The site studied here on a Chloroflexota 3-phenylpropionate/trans-cinnamate dioxygenase ferredoxin subunit poses a mixed chemical problem. Acidic side chains, exposed backbone groups and nonpolar residues share a surface built largely from loops, so a binder has to cover hydrophobic atoms while leaving the neighbouring polar groups with partners or access to water. The starting design is a helical minibinder of 68 residues that meets this surface with its third helix. All structures and changes in binding described here are predicted by computation, and none is measured.

Target sequence: MTEFIKAADLSDIREGKLYPVDIDGEPVCLTKIDGTIYAFSDNCTHISGPLNRGELDGCVITCPLHGARFDITNGKVLRGPARYDLITFPVKIEENSVLVGLPDDE

Starting binder sequence: DRIIEEKERELERIYREYGEEARKAYIEGKKLLDKARRLPRDERQYPFILFRMTINRFLRRKKRLAQQ

Here is the predicted structure of the unmutated complex.
């Protein structure tokens, strides 16, 4: 099951900019690409490099530590040294609230 | 490695505190830490991320139930 938790105000998230947020202990990065809000783990799967400090080019995030690359739309790892796909989260928009879905053991 | 040992102690504390309610989280957490032990150090972060998510999922449920 998935629990949706408010992560940010929609008006604070800017096109092509990285917005880090902590949601109940999960470090999440938010961004807007062509009007769509994406949510993904801020931890690079290589050694937890902070993705919010990396570079976003289209839907490709590059980790600032060793240059691992991921497709933020589906988490797919595109370039090492990371070997595992990036964890992504579903997003819902309710008025000016960005909600992020986290696993729930209801 | 100290990181894995710290996570194991956290998992044991959770199981001691919550008992059978934490059984699923305990089993999954142990599997993730066992996987991490078998990986090179620079590949352990993925199971550590999953471990944190497993623990946080359980704790969110307990927090929600306590507020009913």
């Amino acid at each position: 099951m998935t629990e949706f938790i408010k992560a940010a105000d929609l008006s604070d998230i800017r096109e092509g900019k990285l917005y880090p947020v902590d949601i109940d202990g999960e470090p999440v990065c938010l961004t807007k690409i062509d009007g769509t809000i994406y949510a993904f783990s801020d931890n690079c799967t290589h050694i937890s490099g902070p993705l919010n400090r990396g570079e976003l080019d289209g839907c490709v995030i590059t980790c600032p530590l060793h240059g691992a690359r991921f497709d933020i739309t589906n988490g797919k790892v595109l370039r090492g040294p990371a070997r595992y796909d990036l964890i992504t989260f579903p997003v819902k928009i309710e008025e000016n609230s960005v909600l992020v879905g986290l696993p729930d053991d209801e | 490695d100290r990181i894995i040992e710290e996570k194991e102690r956290e998992l044991e504390r959770i199981y001691r505190e919550y008992g059978e309610e934490a059984r699923k989280a305990y089993i999954e957490g142990k599997k993730l830490l066992d996987k991490a032990r078998r990986l090179p150090r620079d590949e352990r972060q993925y199971p550590f991320i999953l471990f944190r998510m497993t623990i946080n999922r359980f704790l969110r449920r307990k927090k929600r139930l306590a507020q009913q």

## Variant 1: R64->K

R64->K leaves predicted binding essentially unchanged, and the starting design remains the current lead. Near the end of helix 3, binder R64 forms salt bridges with target E3 and D104, whereas lysine pairs only with E3. The bridge to D104 therefore appears dispensable, at least while a positive charge remains here.

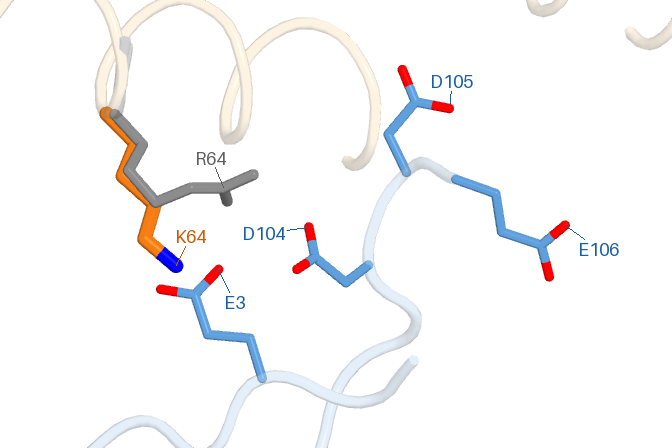
The R64->K mutation, with the old side chain in gray, the new one in orange, and target E3, D104, D105 and E106 in blue. Dashes in these pictures mark polar contacts in a single prediction; only those that persist from model to model count as bonds in the text.

## Variant 2: N56->T

With N56->T the modelled interaction is about as strong as before, and the mutation is not kept. Threonine preserves the hydrogen bond to target E26 and also rests against G25 and E26. Elsewhere, binder Q45 reaches target H46, binder I49 meets target T45, and binder K63 pairs with target D24. These added contacts bring no evident advantage.

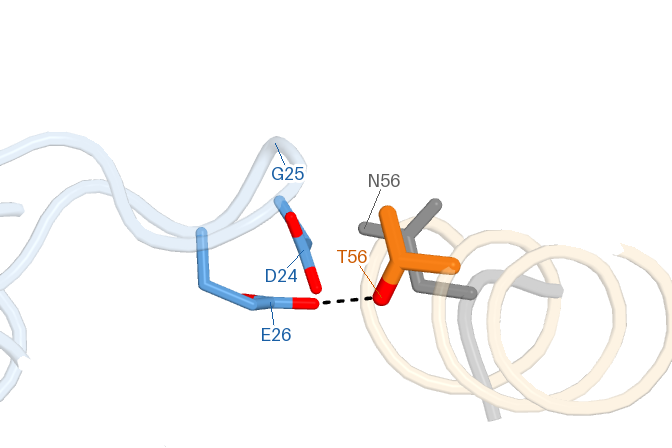
N56->T beside target D24, G25 and E26.

## Variant 3: M53->R

M53->R gives a predicted loss and is discarded. Binder M53, midway along the contacting helix, lies against the nonpolar target residues I87, F89 and P103. The arginine variant cannot be placed reliably, so its contacts are unknown, but bringing a charge into this hydrophobic patch is plausibly costly.

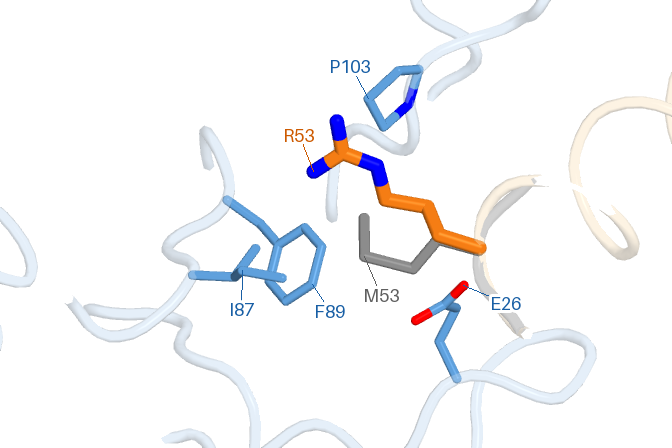
M53->R with target E26, I87, F89 and P103.

## Variant 4: M53->T

The M53->T variant is less likely to bind, by the model, so methionine stays. Again there is no dependable bound structure to inspect. Threonine is short, polar and branched close to the backbone, and it probably cannot match the reach of methionine toward target I87, F89 and P103.

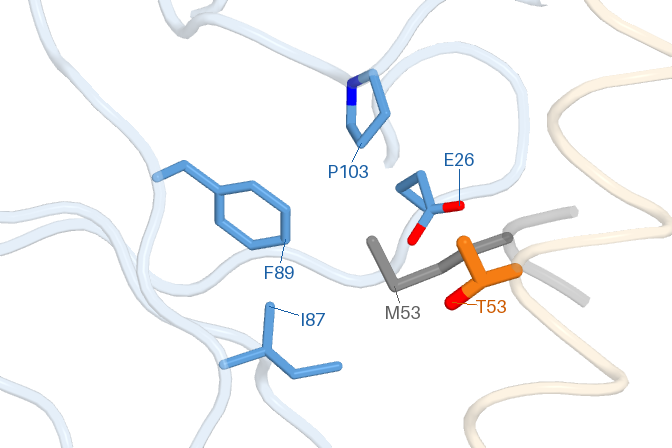
M53->T with target E26, I87, F89 and P103.

## Variant 5: E43->K

The modelled interaction gets weaker with E43->K, leaving the starting design as the current lead. Binder E43 lies against target R83 and forms a salt bridge with it. The bound arrangement of the lysine variant is uncertain, although repulsion between lysine and R83 is a reasonable explanation.

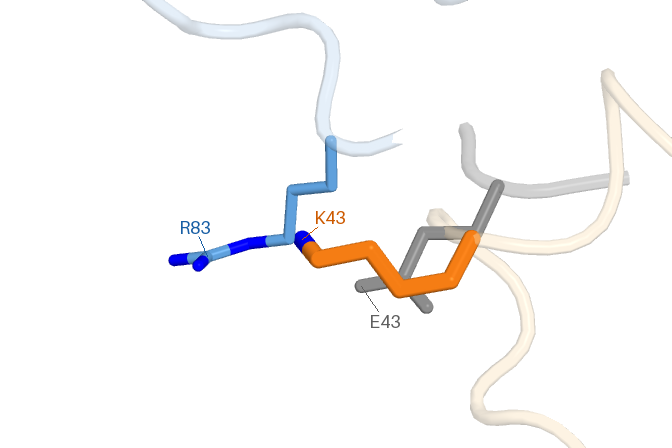
E43->K and target R83.

## Variant 6: P47->F

P47->F produces a predicted gain and becomes the current lead. Binder P47, early in helix 3, has no persistent contact with the target, while phenylalanine settles against target Y84. Contact between the aromatic rings probably buries additional surface. Removing proline may also change the local helix geometry, an effect this variant cannot separate from the new packing.

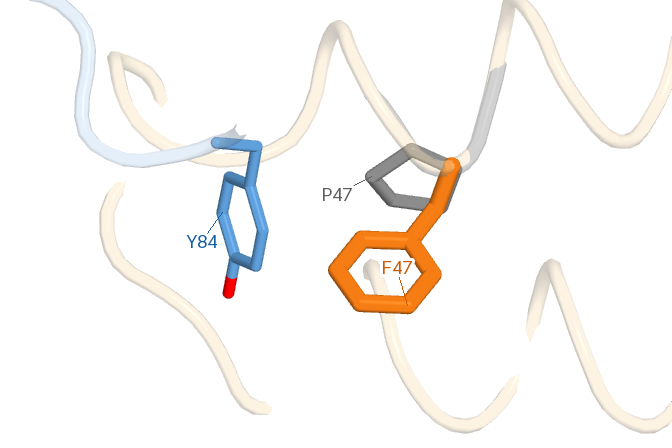
P47->F next to target Y84.

## Variant 7: Q45->N

The modelled interface improves with Q45->N, which joins F47 in the current lead. Binder Q45 touches the target loop at H46, I47 and S48 and hydrogen-bonds to S48. Asparagine keeps that bond and the packing against H46 and I47, and adds a hydrogen bond to the backbone of target C44. Being one methylene shorter seems to position the amide better for the polar groups of this loop.

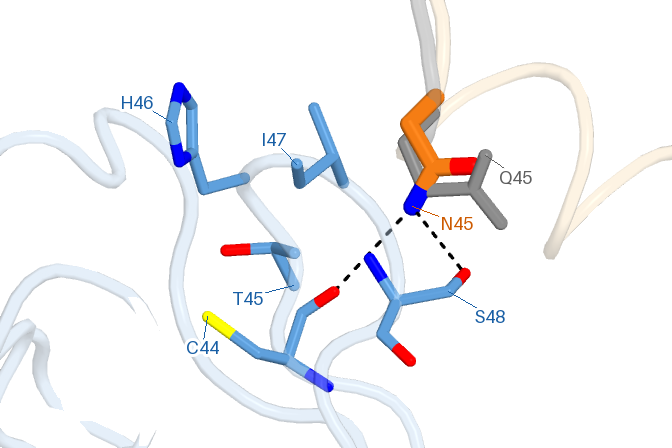
Q45->N at the target loop comprising C44, T45, H46, I47 and S48.

## Variant 8: E43->M

E43->M makes no appreciable difference to predicted binding and is not carried forward. Methionine gives up the salt bridge to target R83 but lies against both R83 and Y84. Either the added packing offsets the lost charge pair, or that pair contributes little to begin with.

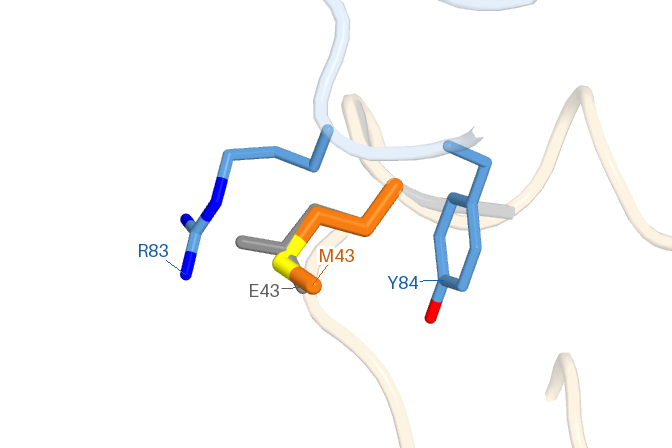
E43->M beside target R83 and Y84.

## Variant 9: N45->I/R61->L

N45->I/R61->L causes a large predicted loss, and neither mutation is kept. Isoleucine still touches target H46, I47 and S48, but its side chain cannot make the hydrogen bonds of asparagine to C44 and S48. Binder Y46 also loses contact with target T45. Binder position 61 only grazes target D104 and D105, whether it holds arginine or leucine. The missing hydrogen bonds are a likely cause, but removing a positive charge near acidic residues may contribute as well.

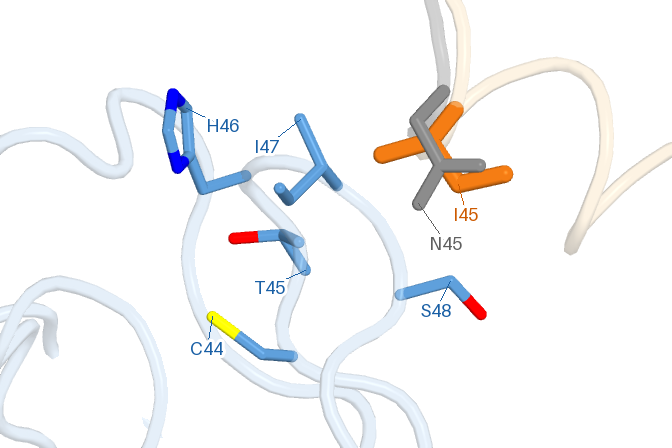
N45->I with target C44, T45, H46, I47 and S48.

## Variant 10: Y46->H/R60->T

The modelled interface deteriorates sharply with Y46->H/R60->T, so the current lead stands. Binder Y46 spans target T45, Y84 and I87, whereas the smaller histidine reaches only Y84. Threonine at binder position 60 stays against target D24 but loses the contact with L102 and the hydrogen bond to the P103 backbone. Binder R57 also parts from target D105, and binder R64 loses its bridge to target D104. Both mutations strip away interactions, and their shares of the loss cannot be separated.

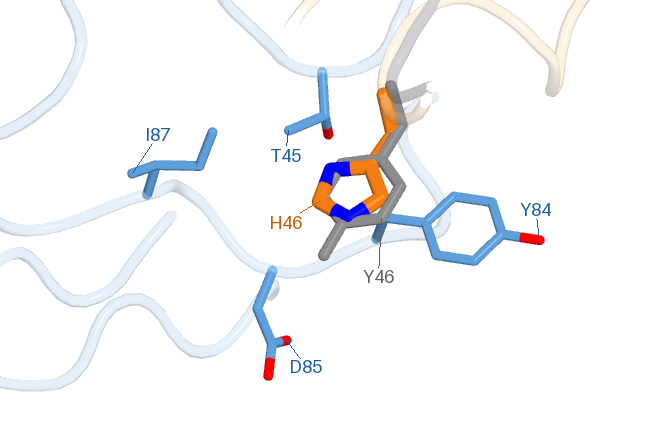
Binder Y46->H among target T45, Y84, D85 and I87.

## Variant 11: F47->W

By the model, F47->W is about as likely to bind as the current lead, which retains phenylalanine. Tryptophan maintains the packing against target Y84 and adds a hydrogen bond to it. Aromatic contact seems to be the useful feature, and the new bond may do little more than replace one to water.

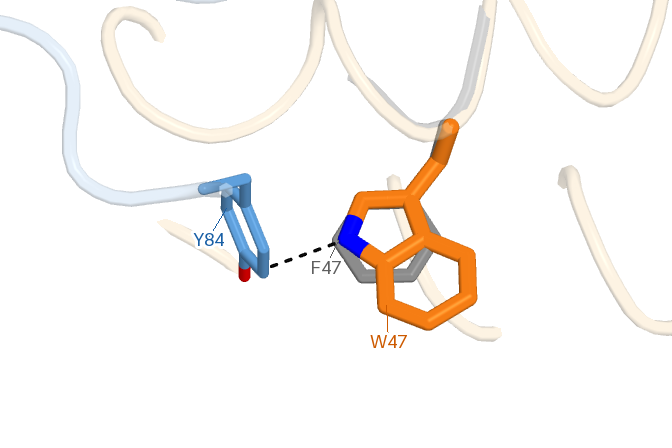
F47->W next to target Y84.

## Variant 12: I49->V/R57->N

A predicted loss follows from I49->V/R57->N, and the pair is dropped. Binder I49 touches target N43 and I87, while the shorter valine reaches only N43. Asparagine at binder position 57 remains against target P103 but gives up D104 and D105, including the salt bridge to D105.

The changes spread along the helix. Binder N45 loses its bond to the target C44 backbone and its contact with target H46, and binder M53 leaves target P103. New contacts from binder F58 to target D105, and from binder R60 to target E3 and D24, evidently do not compensate. The helix may sit differently, though neither mutation can be singled out as the cause.

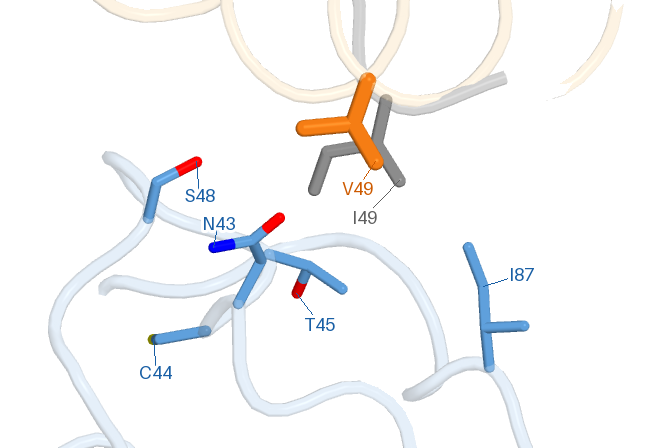
I49->V with target N43, C44, T45, S48 and I87.

## Variant 13: R57->A

R57->A makes the modelled interaction stronger and enters the current lead alongside N45 and F47. Arginine runs along target P103, D104 and D105 and forms a salt bridge with D105, while alanine touches only P103. The contacts alone do not explain the gain. Alanine favors helices and has no long side chain to immobilize or desolvate, which may outweigh the lost charge pair.

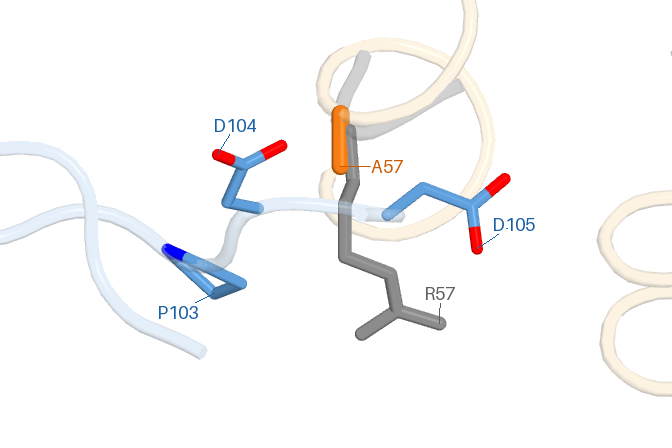
R57->A beside target P103, D104 and D105.

## Variant 14: M53->Y

M53->Y is much less likely to bind, by the model, and is rejected. Tyrosine still meets target I87, F89 and P103, although it lacks the contact of methionine with E26. Binder Y46 and I49 both lose target I87, and binder N45 loses its bond to the target C44 backbone. Farther along, binder R60 gains target E3 and a bridge to D24, and binder R61 gains target D104. The bulky, rigid ring may lever the early part of the helix out of position, suggesting that shape matters here as well as hydrophobicity.

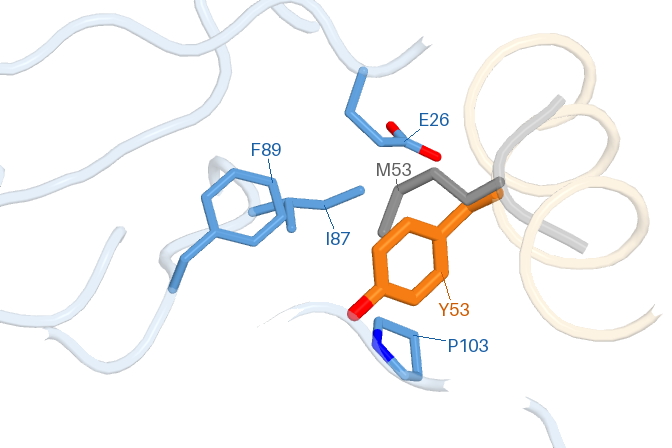
M53->Y with target E26, I87, F89 and P103.

## Variant 15: E43->Q

Predicted binding holds steady with E43->Q, and the current lead keeps glutamate. Glutamine stays against target R83 without forming a salt bridge. Taken with the methionine and lysine variants, this suggests that binder position 43 needs no negative charge but tolerates a positive one poorly.

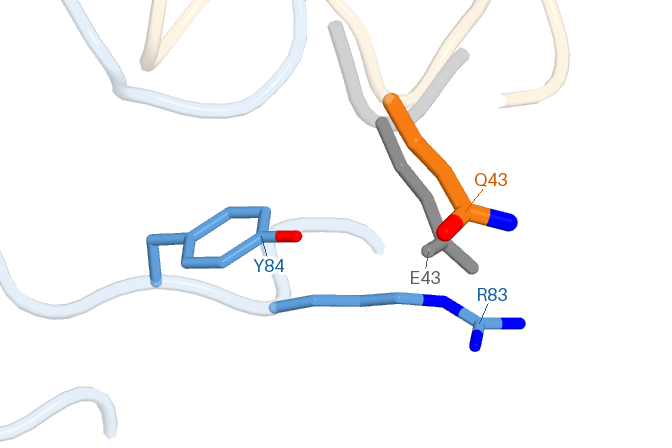
E43->Q beside target R83 and Y84.

## Variant 16: L50->Y/A57->R

With L50->Y/A57->R the modelled interaction gets far weaker, and both mutations are discarded. Binder L50 makes only glancing contact with target I87, whereas tyrosine presses against it. Restoring binder R57 trades contact with target P103 for packing and a salt bridge at D105. That reverses an earlier gain and probably explains part of the loss. Tyrosine may also crowd the region around target I87, but it is not tested alone.

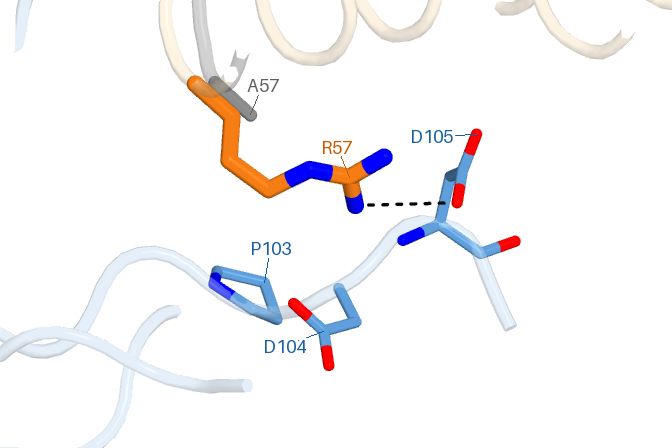
A57->R with target P103, D104 and D105.

## Variant 17: F58->L/R61->K

F58->L/R61->K yields a predicted gain, and both mutations pass into the current lead. Binder F58 scarcely reaches target D105, while leucine rests against it. Lysine at binder position 61 stays in contact with D105, replacing the salt bridge of arginine with a hydrogen bond to the target backbone. The smaller side chains may fit this end of the target more closely, but the benefit can be assigned only to the pair.

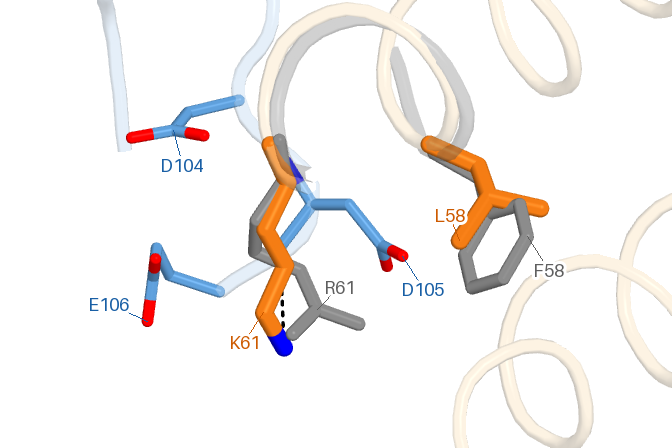
F58->L/R61->K beside target D104, D105 and E106.

## The resulting design

The best design overall carries Q45->N/P47->F/R57->A/F58->L/R61->K. It shows a large predicted gain over the starting binder, and its interface is modelled with confidence.

Final binder sequence: DRIIEEKERELERIYREYGEEARKAYIEGKKLLDKARRLPRDERNYFFILFRMTINALLRKKKRLAQQ

Helix 3 supplies nearly the whole interface, supplemented by a hydrogen bond from binder K24 in helix 2 to the backbone of target E106. In this complex, binder A57 lies against target D104 and D105, and binder E43 touches target R83 without a salt bridge.

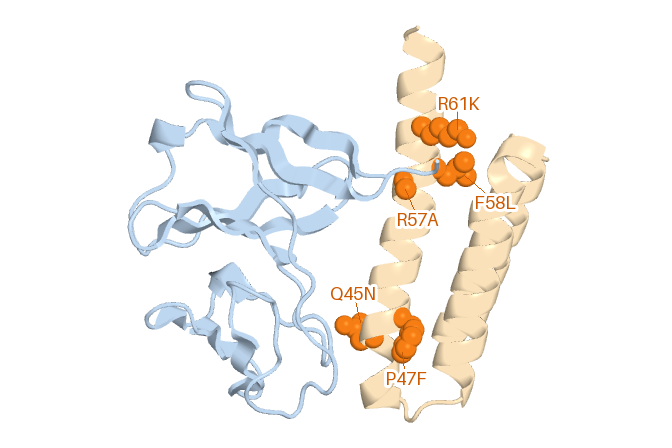
The whole final complex, with the target in pale blue, the binder in pale orange, and side chains that differ from the start as orange spheres.

## What this target asks of a binder

Early in the binding helix, the predictions favor a short amide at binder position 45, able to bond to target S48 and the C44 backbone, and an aromatic ring at binder position 47 against target Y84. In the middle, they favor flexible, nonpolar methionine at binder position 53 over target I87, F89 and P103. Binder Y46 and I49 complete the packing around target I87, although the evidence for keeping them comes from paired mutations.

Toward the acidic part of the site, the favored design has alanine at binder position 57 and the L58 and K61 pair against target D105. It retains basic binder R60 and R64 near target E3, with lysine also tolerated at 64. Binder R52 and N56 engage target E26; the former is untested, and threonine serves about as well as the latter.

The predictions disfavor lysine at binder position 43 and charged, short polar or bulky aromatic replacements at 53. Less directly, they argue against a nonpolar residue at 45, a large ring at 50 and a short side chain at 60. Despite the acidity of this surface, an extra salt bridge does not reliably improve predicted binding, and the better designs tend to combine closely fitting side chains with hydrogen bonds to the target backbone.